Student: The target is an F-box protein from Trueperella, possibly just one domain of it: MATRSEILQAIRELAFLDPTSLLKAAQTSADWLTAAWDDVLPKDATMAEIISAGRTLHAEHPSWEIRAGDVAHQIRVSRREKEDAKRRQAGYYSTLPPESRDGCVPMPAGWKQDLLNKINRKENSNE

The starting binder is a nanobody: EVQLVESGGGLVQAGGSLRLSCVASGIDISNDLIAWYRQPPGNERDWVATIKDDGTRYADSVKGRFTVSRDNAKNTLYLQMNSLEPEDTATYYCWDFKTLIWGQGTLVTVSS

Structure prediction before any mutation:
């Protein structure tokens, strides 16, 4: 859970991106602003998550004000994406041939190499 | 006592250049968010530029013409203002995020 001091530090990082609204709000009352964000953010949000969420929002919507409610929502979205990535990695192992998992039916020869070739081709084109 | 003192303002013709200074005392401005603002006559203060330890950002109206920099040894923030236009006429202030302190301002007048 981010402390009030950590929330203020996150606001400072995000105010760098939103000088017309968030930075201006901090100039009026940093303590009030920090408390308002603390009330809206997920209870277990970390400083890193708050900063990352605010940066993602700004990258996708450069003209938007960076608001605590939108940051809170983006944290939940980012957590879901991370969990989805973990499930896809686990699902990759689930798509391995049955014999590689004590399986029942062997896969055709070369299917692993075909997958690896696709991955390698992608990496070479992205270099 | 924490203070920010701006200097370097004056009268300059359009197309000219000025360098403003903001000298901090009572606080170390390295690794803090420091910003330049300006207040045109009869208007609200407008954001101009910000420096933070890993970058700089500028208002669209000054991009490519103004450069903010910091000399940590002198505890001083600079605003290099090039290709000045009459619309840049304003009192220029520096502001520190950590302390919420404004400087007193320095007047820049750009004549056509």
């Amino acid at each position: 859970m981010a402390t009030r001091s950590e929330i203020l530090q996150a606001i400072r990082e995000l105010a760098f991106l939103d000088p017309t609204s968030l930075l201006k709000a901090a100039q009026t009352s940093a303590d009030w602003l920090t408390a308002a964000w603390d009330d809206v953010l997920p209870k277990d949000a970390t400083m890193a998550e708050i900063i990352s969420a605010g940066r993602t929002l700004h990258a996708e919507h450069p003209s938007w004000e960076i608001r605590a409610g939108d940051v809170a929502h983006q944290i939940r979205v980012s957590r879901r994406e991370k969990e989805d990535a973990k499930r896809r990695q686990a699902g990759y192992y689930s798509t391995l041939p049955p014999e590689s998992r004590d399986g029942c039916v062997p896969m055709p020869a070369g299917w692993k190499q075909d997958l690896l070739n696709k991955i390698n081709r992608k990496e070479n084109s992205n270099e | 006592e924490v203070q920010l003192v701006e200097s370097g303002g004056g009268l300059v013709q359009a197309g000219g250049s000025l360098r403003l200074s903001c000298v901090a005392s009572g606080i170390d401005i390295s690794n803090d968010l420091i910003a330049w603002y300006r207040q045109p006559p009869g208007n609200e203060r407008d954001w101009v530029a910000t420096i933070k330890d890993d970058g700089t950002r500028y208002a669209d109206s000054v991009k490519g013409r103004f450069t903010v920099s910091r000399d940590n040894a002198k505890n001083t923030l600079y605003l290099q203002m090039n290709s000045l236009e009459p619309e840049d006429t304003a009192t220029y202030y520096c502001w520190d995020f950590k302390t919420l302190i404004w400087g007193q301002g320095t007047l820049v007048t750009v004549s056509s």

Where does it sit?

Tutor: On a mostly helical surface, where the target's hydrophobic L8, F16, P19 and L23 lie alongside its charged R12 and E13 and polar Q27. All three of the binder's CDR loops take part, as do its framework residues Y37, W47 and W102. Numbering runs sequentially along each chain, without an antibody scheme. Every structure and outcome here comes from computer prediction, not from an experiment.

Student: What do N31D, G55Q and K98D do together, one in each of the binder's loops?

Tutor: Beforehand, N31 only grazes target R12, G55 grazes target F16, and K98 has no lasting contact. Predicted binding is stronger, making this the best design so far. D31 forms a backbone hydrogen bond to R12, Q55 rests on F16, and D98 packs against R12 with a salt bridge. Binder D32 loses its own bridge to R12, and binder L33 leaves target L23. An acid plausibly suits the nearby arginine better than lysine does, but no single substitution can take the credit.

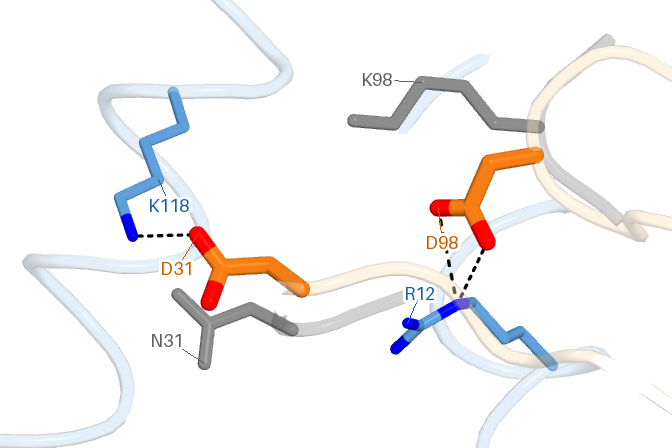
N31D and K98D with target R12 and K118, the old binder laid onto the new pose, with old side chains gray, new ones orange and target residues blue. Each close-up shows one of several predicted models, with close polar atoms joined by dashes; the text counts only contacts that most of the models share.

Student: From there, what about D31N, K52R and Q55A?

Tutor: D31 and Q55 have the contacts just described, while K52 in CDR2 lies against target E13 and F16 and salt-bridges E13. This variant is predicted to bind worse. N31 keeps the backbone bond, A55 and R52 both touch F16, and R52 bridges E13 and bonds to its backbone. The contacts don't explain the loss.

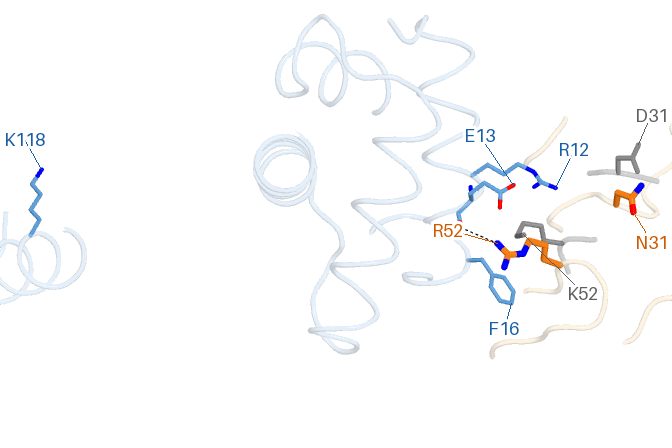
K52R and D31N with target R12, E13 and F16.

Student: And D31S with K52R?

Tutor: Again, D31 starts out bonded to target R12, and K52 paired with target E13. Predicted binding is weaker. Both interactions survive, but R52 comes close to the positive R12, so repulsion may contribute.

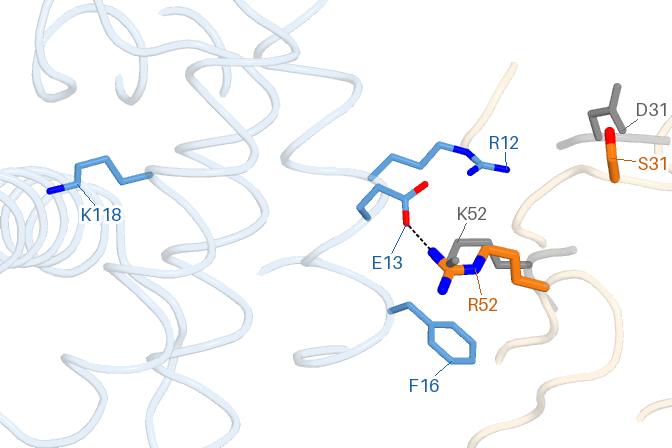
K52R and D31S with target R12, E13 and F16.

Student: What does K52R do alone?

Tutor: It replaces only the lysine lying against target E13 and F16, and gives a poorer predicted binder. Arginine retains the salt bridge and the F16 contact, this time without an evident close approach to target R12. Repulsion therefore seems an incomplete explanation; perhaps the slimmer lysine simply fits better.

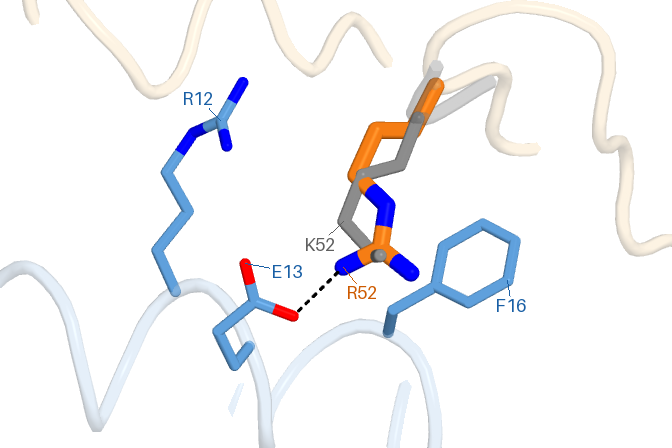
K52R with target R12, E13 and F16.

Student: How about F97A and T99S in CDR3?

Tutor: F97 nestles among target L8, R12, L23 and A26, while T99 has no steady partner. The predicted loss is large, and the binder can no longer be placed reliably, so there are no new contacts to read. Removing the ring probably empties a hydrophobic pocket, though T99S isn't separated out.

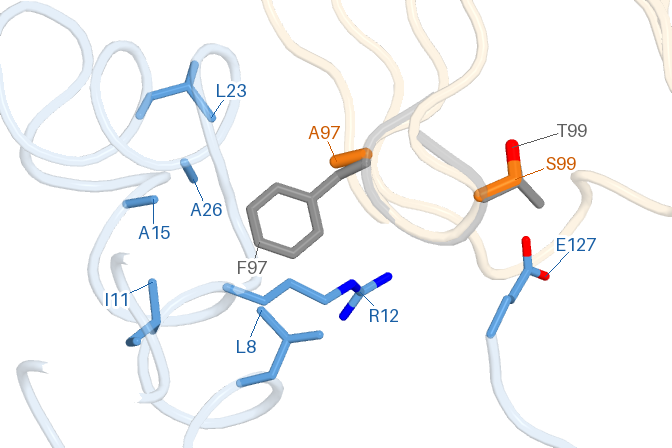
F97A and T99S laid onto the earlier design's pose, with target L8, R12, L23 and A26.

Student: And F97L by itself?

Tutor: The same ring, between target L8, R12, L23 and A26, gives way to a smaller, branched side chain. Predicted binding is much weaker, with no dependable pose. Hydrophobicity alone appears insufficient, and the pocket likely needs phenylalanine's size and flat shape.

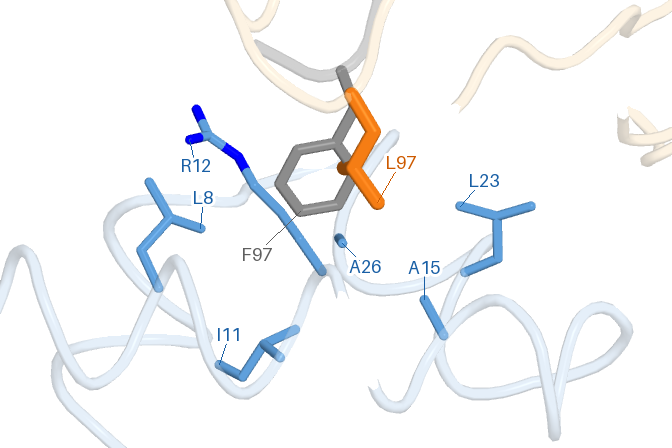
F97L with target L8, R12, L23 and A26.

Student: What happens with D32N and Q55G?

Tutor: D32 only brushes target R12, and Q55 rests on target F16. The pair is predicted to be harmful, and the binder's placement is uncertain. Glycine leaves no side chain for F16, but the lost negative charge near R12 could matter too.

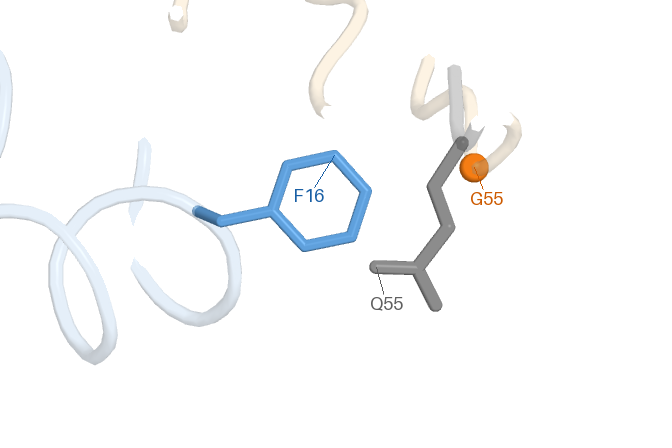
Q55G with target F16.

Student: Suppose Q55G comes with I34V and D54G instead?

Tutor: Of these, only Q55 has a steady contact, with target F16. The variant is predicted to bind far worse and has no trustworthy pose. Adjacent glycines might loosen CDR2, and I34V might alter the nanobody's internal packing, but both are inferences.

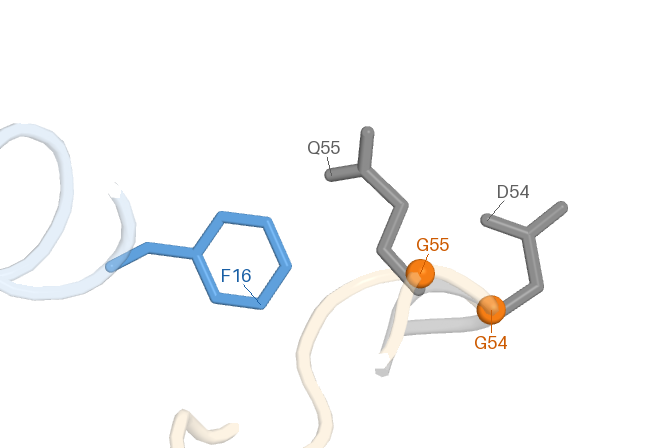
Q55G and D54G with target F16.

Student: What about D31Y, R57Y and D98N?

Tutor: D31 and D98 both engage target R12, while R57 in CDR2 lies on target F16 and hydrogen-bonds to its backbone. There is a large predicted loss, and no clear arrangement emerges. Removing two acids around R12 while introducing two bulky rings may disturb several contacts at once.

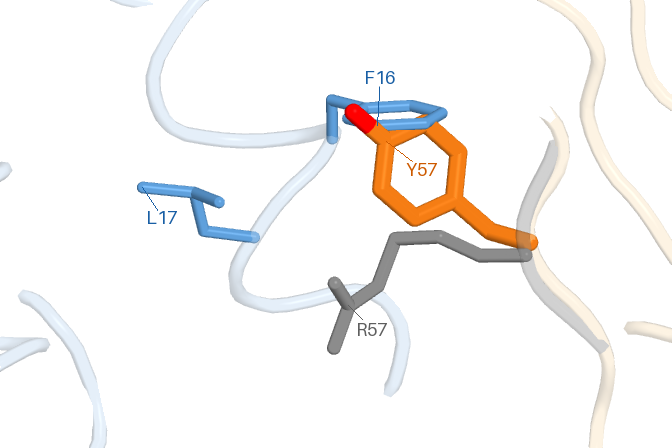
R57Y laid onto the earlier design's pose, with target F16 and L17.

Student: And L33S, K52R and R57T?

Tutor: All three original residues touch target F16. L33 in CDR1 also meets target R12, and K52 bridges target E13. This is a much poorer predicted binder, without a reliable pose. K52R is already unfavorable alone, and the two short, polar replacements probably strip packing from around F16.

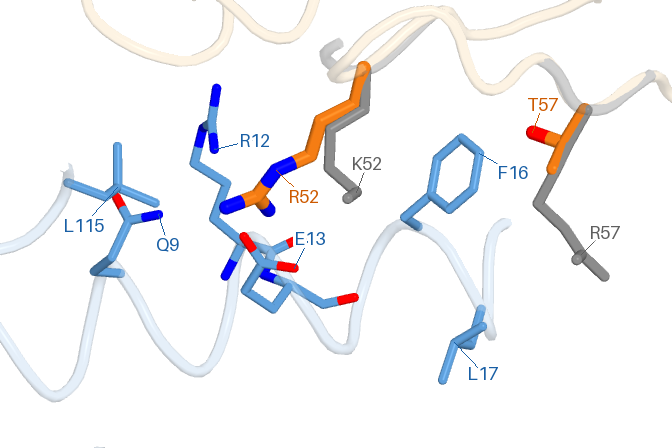
K52R and R57T laid onto the earlier design's pose, with target R12, E13, F16 and L17.

Student: What do T50I and L100M do?

Tutor: T50 in CDR2 touches target F16, and L100 in CDR3 touches target A30. Together the substitutions bring a predicted gain and join the best design so far. Both positions keep their partners, while I50 also reaches target P19 and M100 reaches target L8. Broader hydrophobic contact is a likely reason, though their shares can't be separated.

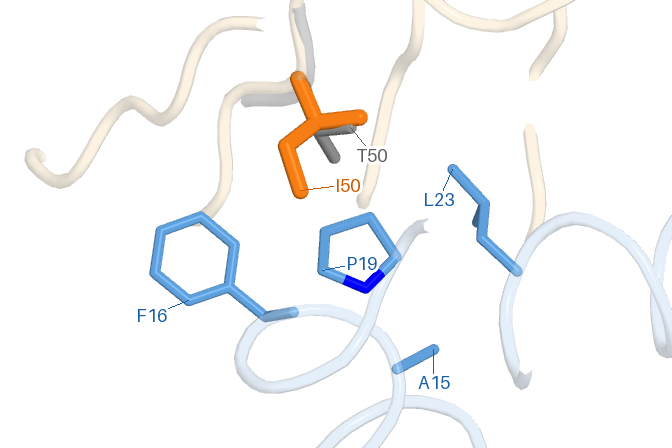
T50I with target A15, F16, P19 and L23.

Student: On that background, what about L33F?

Tutor: In this design, L33 packs only against target R12. Predicted binding is much stronger, and the variant becomes the best design so far. F33 spans target R12, A15, F16 and L23, suggesting that the ring fills a space leucine covers incompletely.

Hydrogen bonds also appear from binder Y37 to target Q27, binder W47 to target T20, and binder R57 to the backbone of target L17. Y37 gives up packing with L23, and binder D98 with R12, although its salt bridge remains. One substitution seems to reseat the wider interface.

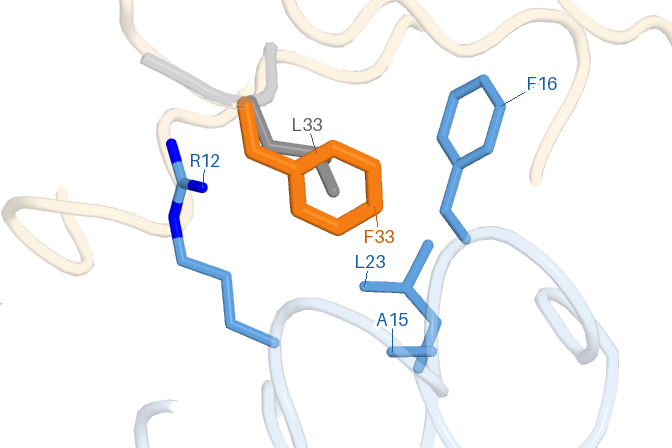
L33F with target R12, A15, F16 and L23, the old binder laid onto the new pose.

Student: With F33 in place, what about I50T, D98N and M100L?

Tutor: I50 covers target F16 and P19, D98 bridges target R12, and M100 now only skims target A26 and A30. The variant is predicted to bind much worse. T50 misses P19, N98 offers R12 just a hydrogen bond, and L100 rests on A30. The new bonds from binder W47 and R57 vanish too. Reduced packing and the lost charge pair may both contribute.

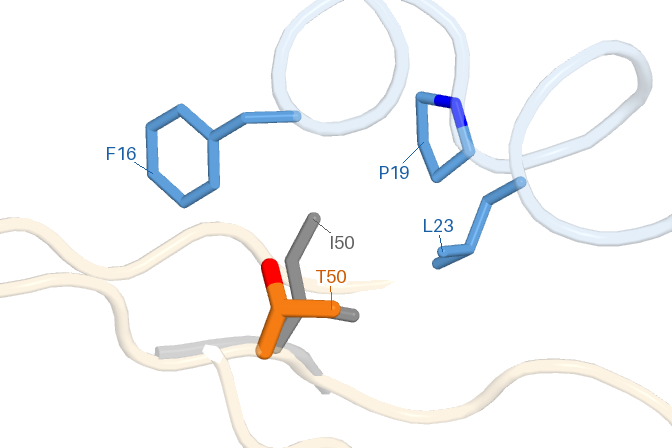
I50T with target F16, P19 and L23.

Student: How do D28A, Q55R and F97W fare?

Tutor: D28 has no regular contact, Q55 lies on target F16, and F97 sits among target L8, R12, L23 and A26. Predicted binding is weaker. Yet R55 keeps F16, W97 adds target I11 and A15, and binder Y37 regains L23, while A28 stays out of contact. These contacts don't account for the result, and touching more residues need not mean fitting better.

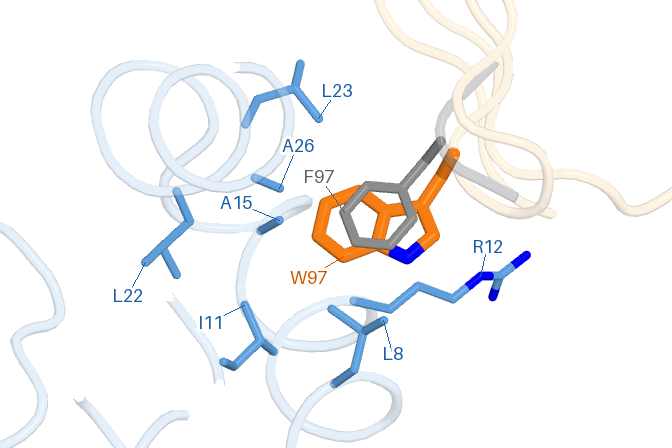
F97W with target L8, I11, R12, A15, L23 and A26.

Student: What about F33L with R57M?

Tutor: F33 spans target R12, A15, F16 and L23, while R57 lies along target F16 and L17 and bonds to both backbones. The predicted loss is large. L33 misses A15, and M57 keeps only the F16 packing, although binder I50 picks up L23. Methionine cannot replace arginine's hydrogen bonds, which probably compounds the removal of the ring.

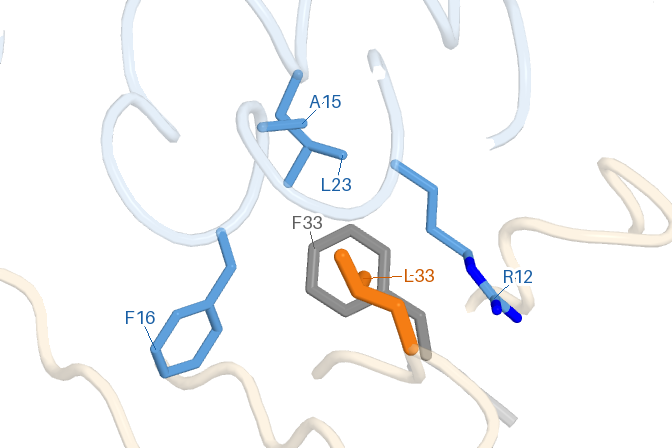
F33L with target R12, A15, F16 and L23.

Student: And D31N alone?

Tutor: D31 makes a backbone hydrogen bond to target R12. The substitution is predicted to be harmless, with about the same result, so the best design so far keeps D31. N31 makes the same bond, which suggests that a charge here matters little.

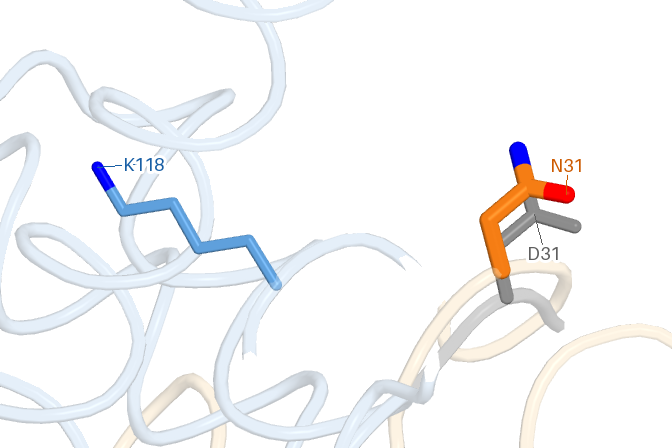
D31N with target K118.

Student: What comes of F33L, I34L and D98L?

Tutor: F33 covers target R12, A15, F16 and L23, I34 has no steady partner, and D98 bridges R12. This variant is a poorer predicted binder. L33 again misses A15, and neither L34 nor L98 holds a contact. Binder D32 takes over the bridge to R12 and binder M100 meets target A26, which may partly cushion the loss.

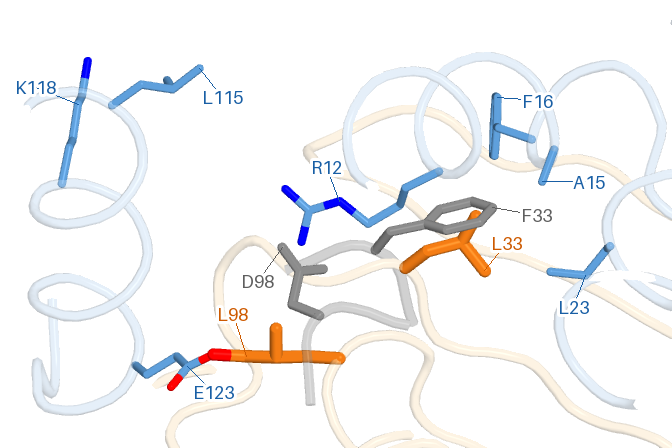
F33L and D98L with target R12, A15, F16 and L23.

Student: What about I51W, K52A and F97R?

Tutor: I51 hardly reaches target F16, K52 touches F16 and bridges target E13, and F97 occupies its pocket beside target R12. Predicted binding is far weaker, leaving the pose unresolved. Alanine cannot form the salt bridge, and arginine would put a positive charge in a largely hydrophobic pocket next to R12. Either could hurt, as could tryptophan's bulk.

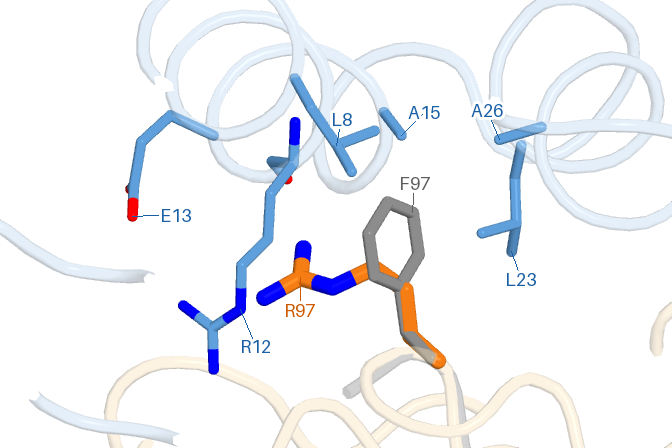
F97R laid onto the earlier design's pose, with target L8, R12, L23 and A26.

Student: And G26I, F97L and D98P?

Tutor: G26 has no stable contact, F97 meets target L8, R12, L23 and A26, and D98 pairs with R12. The combination is predicted to be very harmful, and no credible placement results. F97L alone causes a large predicted loss in an earlier design, so it may suffice here. Proline also removes the acid and could distort CDR3.

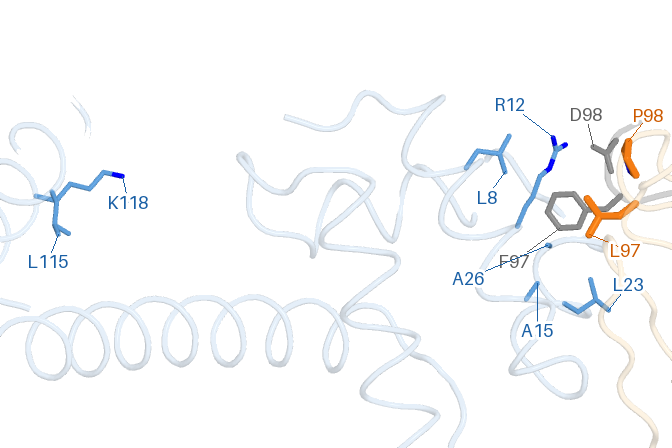
F97L and D98P with target L8, R12, L23 and A26.

Student: Which design comes out best overall?

Tutor: The one carrying N31D, L33F, T50I, G55Q, K98D and L100M. It is predicted to bind far better than the start, and its interface is modelled with confidence.

Its sequence is: EVQLVESGGGLVQAGGSLRLSCVASGIDISDDFIAWYRQPPGNERDWVAIIKDDQTRYADSVKGRFTVSRDNAKNTLYLQMNSLEPEDTATYYCWDFDTMIWGQGTLVTVSS

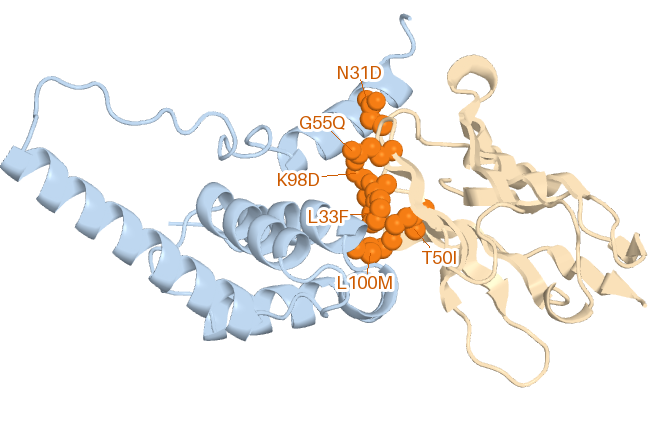
The whole final complex, with the target pale blue, the binder pale orange and side chains that differ from the start as orange spheres.

Student: So what does this target want from a binder?

Tutor: The predictions favor phenylalanine at binder positions 33 and 97, covering the patch formed by target L8, A15, F16, L23, A26 and the side of R12. Single substitutions support both rings, as they do lysine over arginine at 52, opposite target E13.

Combined substitutions give less direct support for a hydrophobic isoleucine at 50 over target F16 and P19, glutamine at 55 against F16, arginine at 57 bonding to the target backbone, and an acid at 98 facing target R12. Around them, binder Y37, W95 and W102 meet target Q27, binder W47 meets target P19 and T20, and binder E44 bridges target K24, though no variant tests these. Position 31 accepts aspartate or asparagine, and the contribution of M100 is unclear.

The predictions argue against shrinking either phenylalanine or putting arginine at 52. More tentatively, they disfavor tryptophan or arginine at 97, glycine at 55, and giving up the hydrogen bonds at 57 or the negative charge at 98.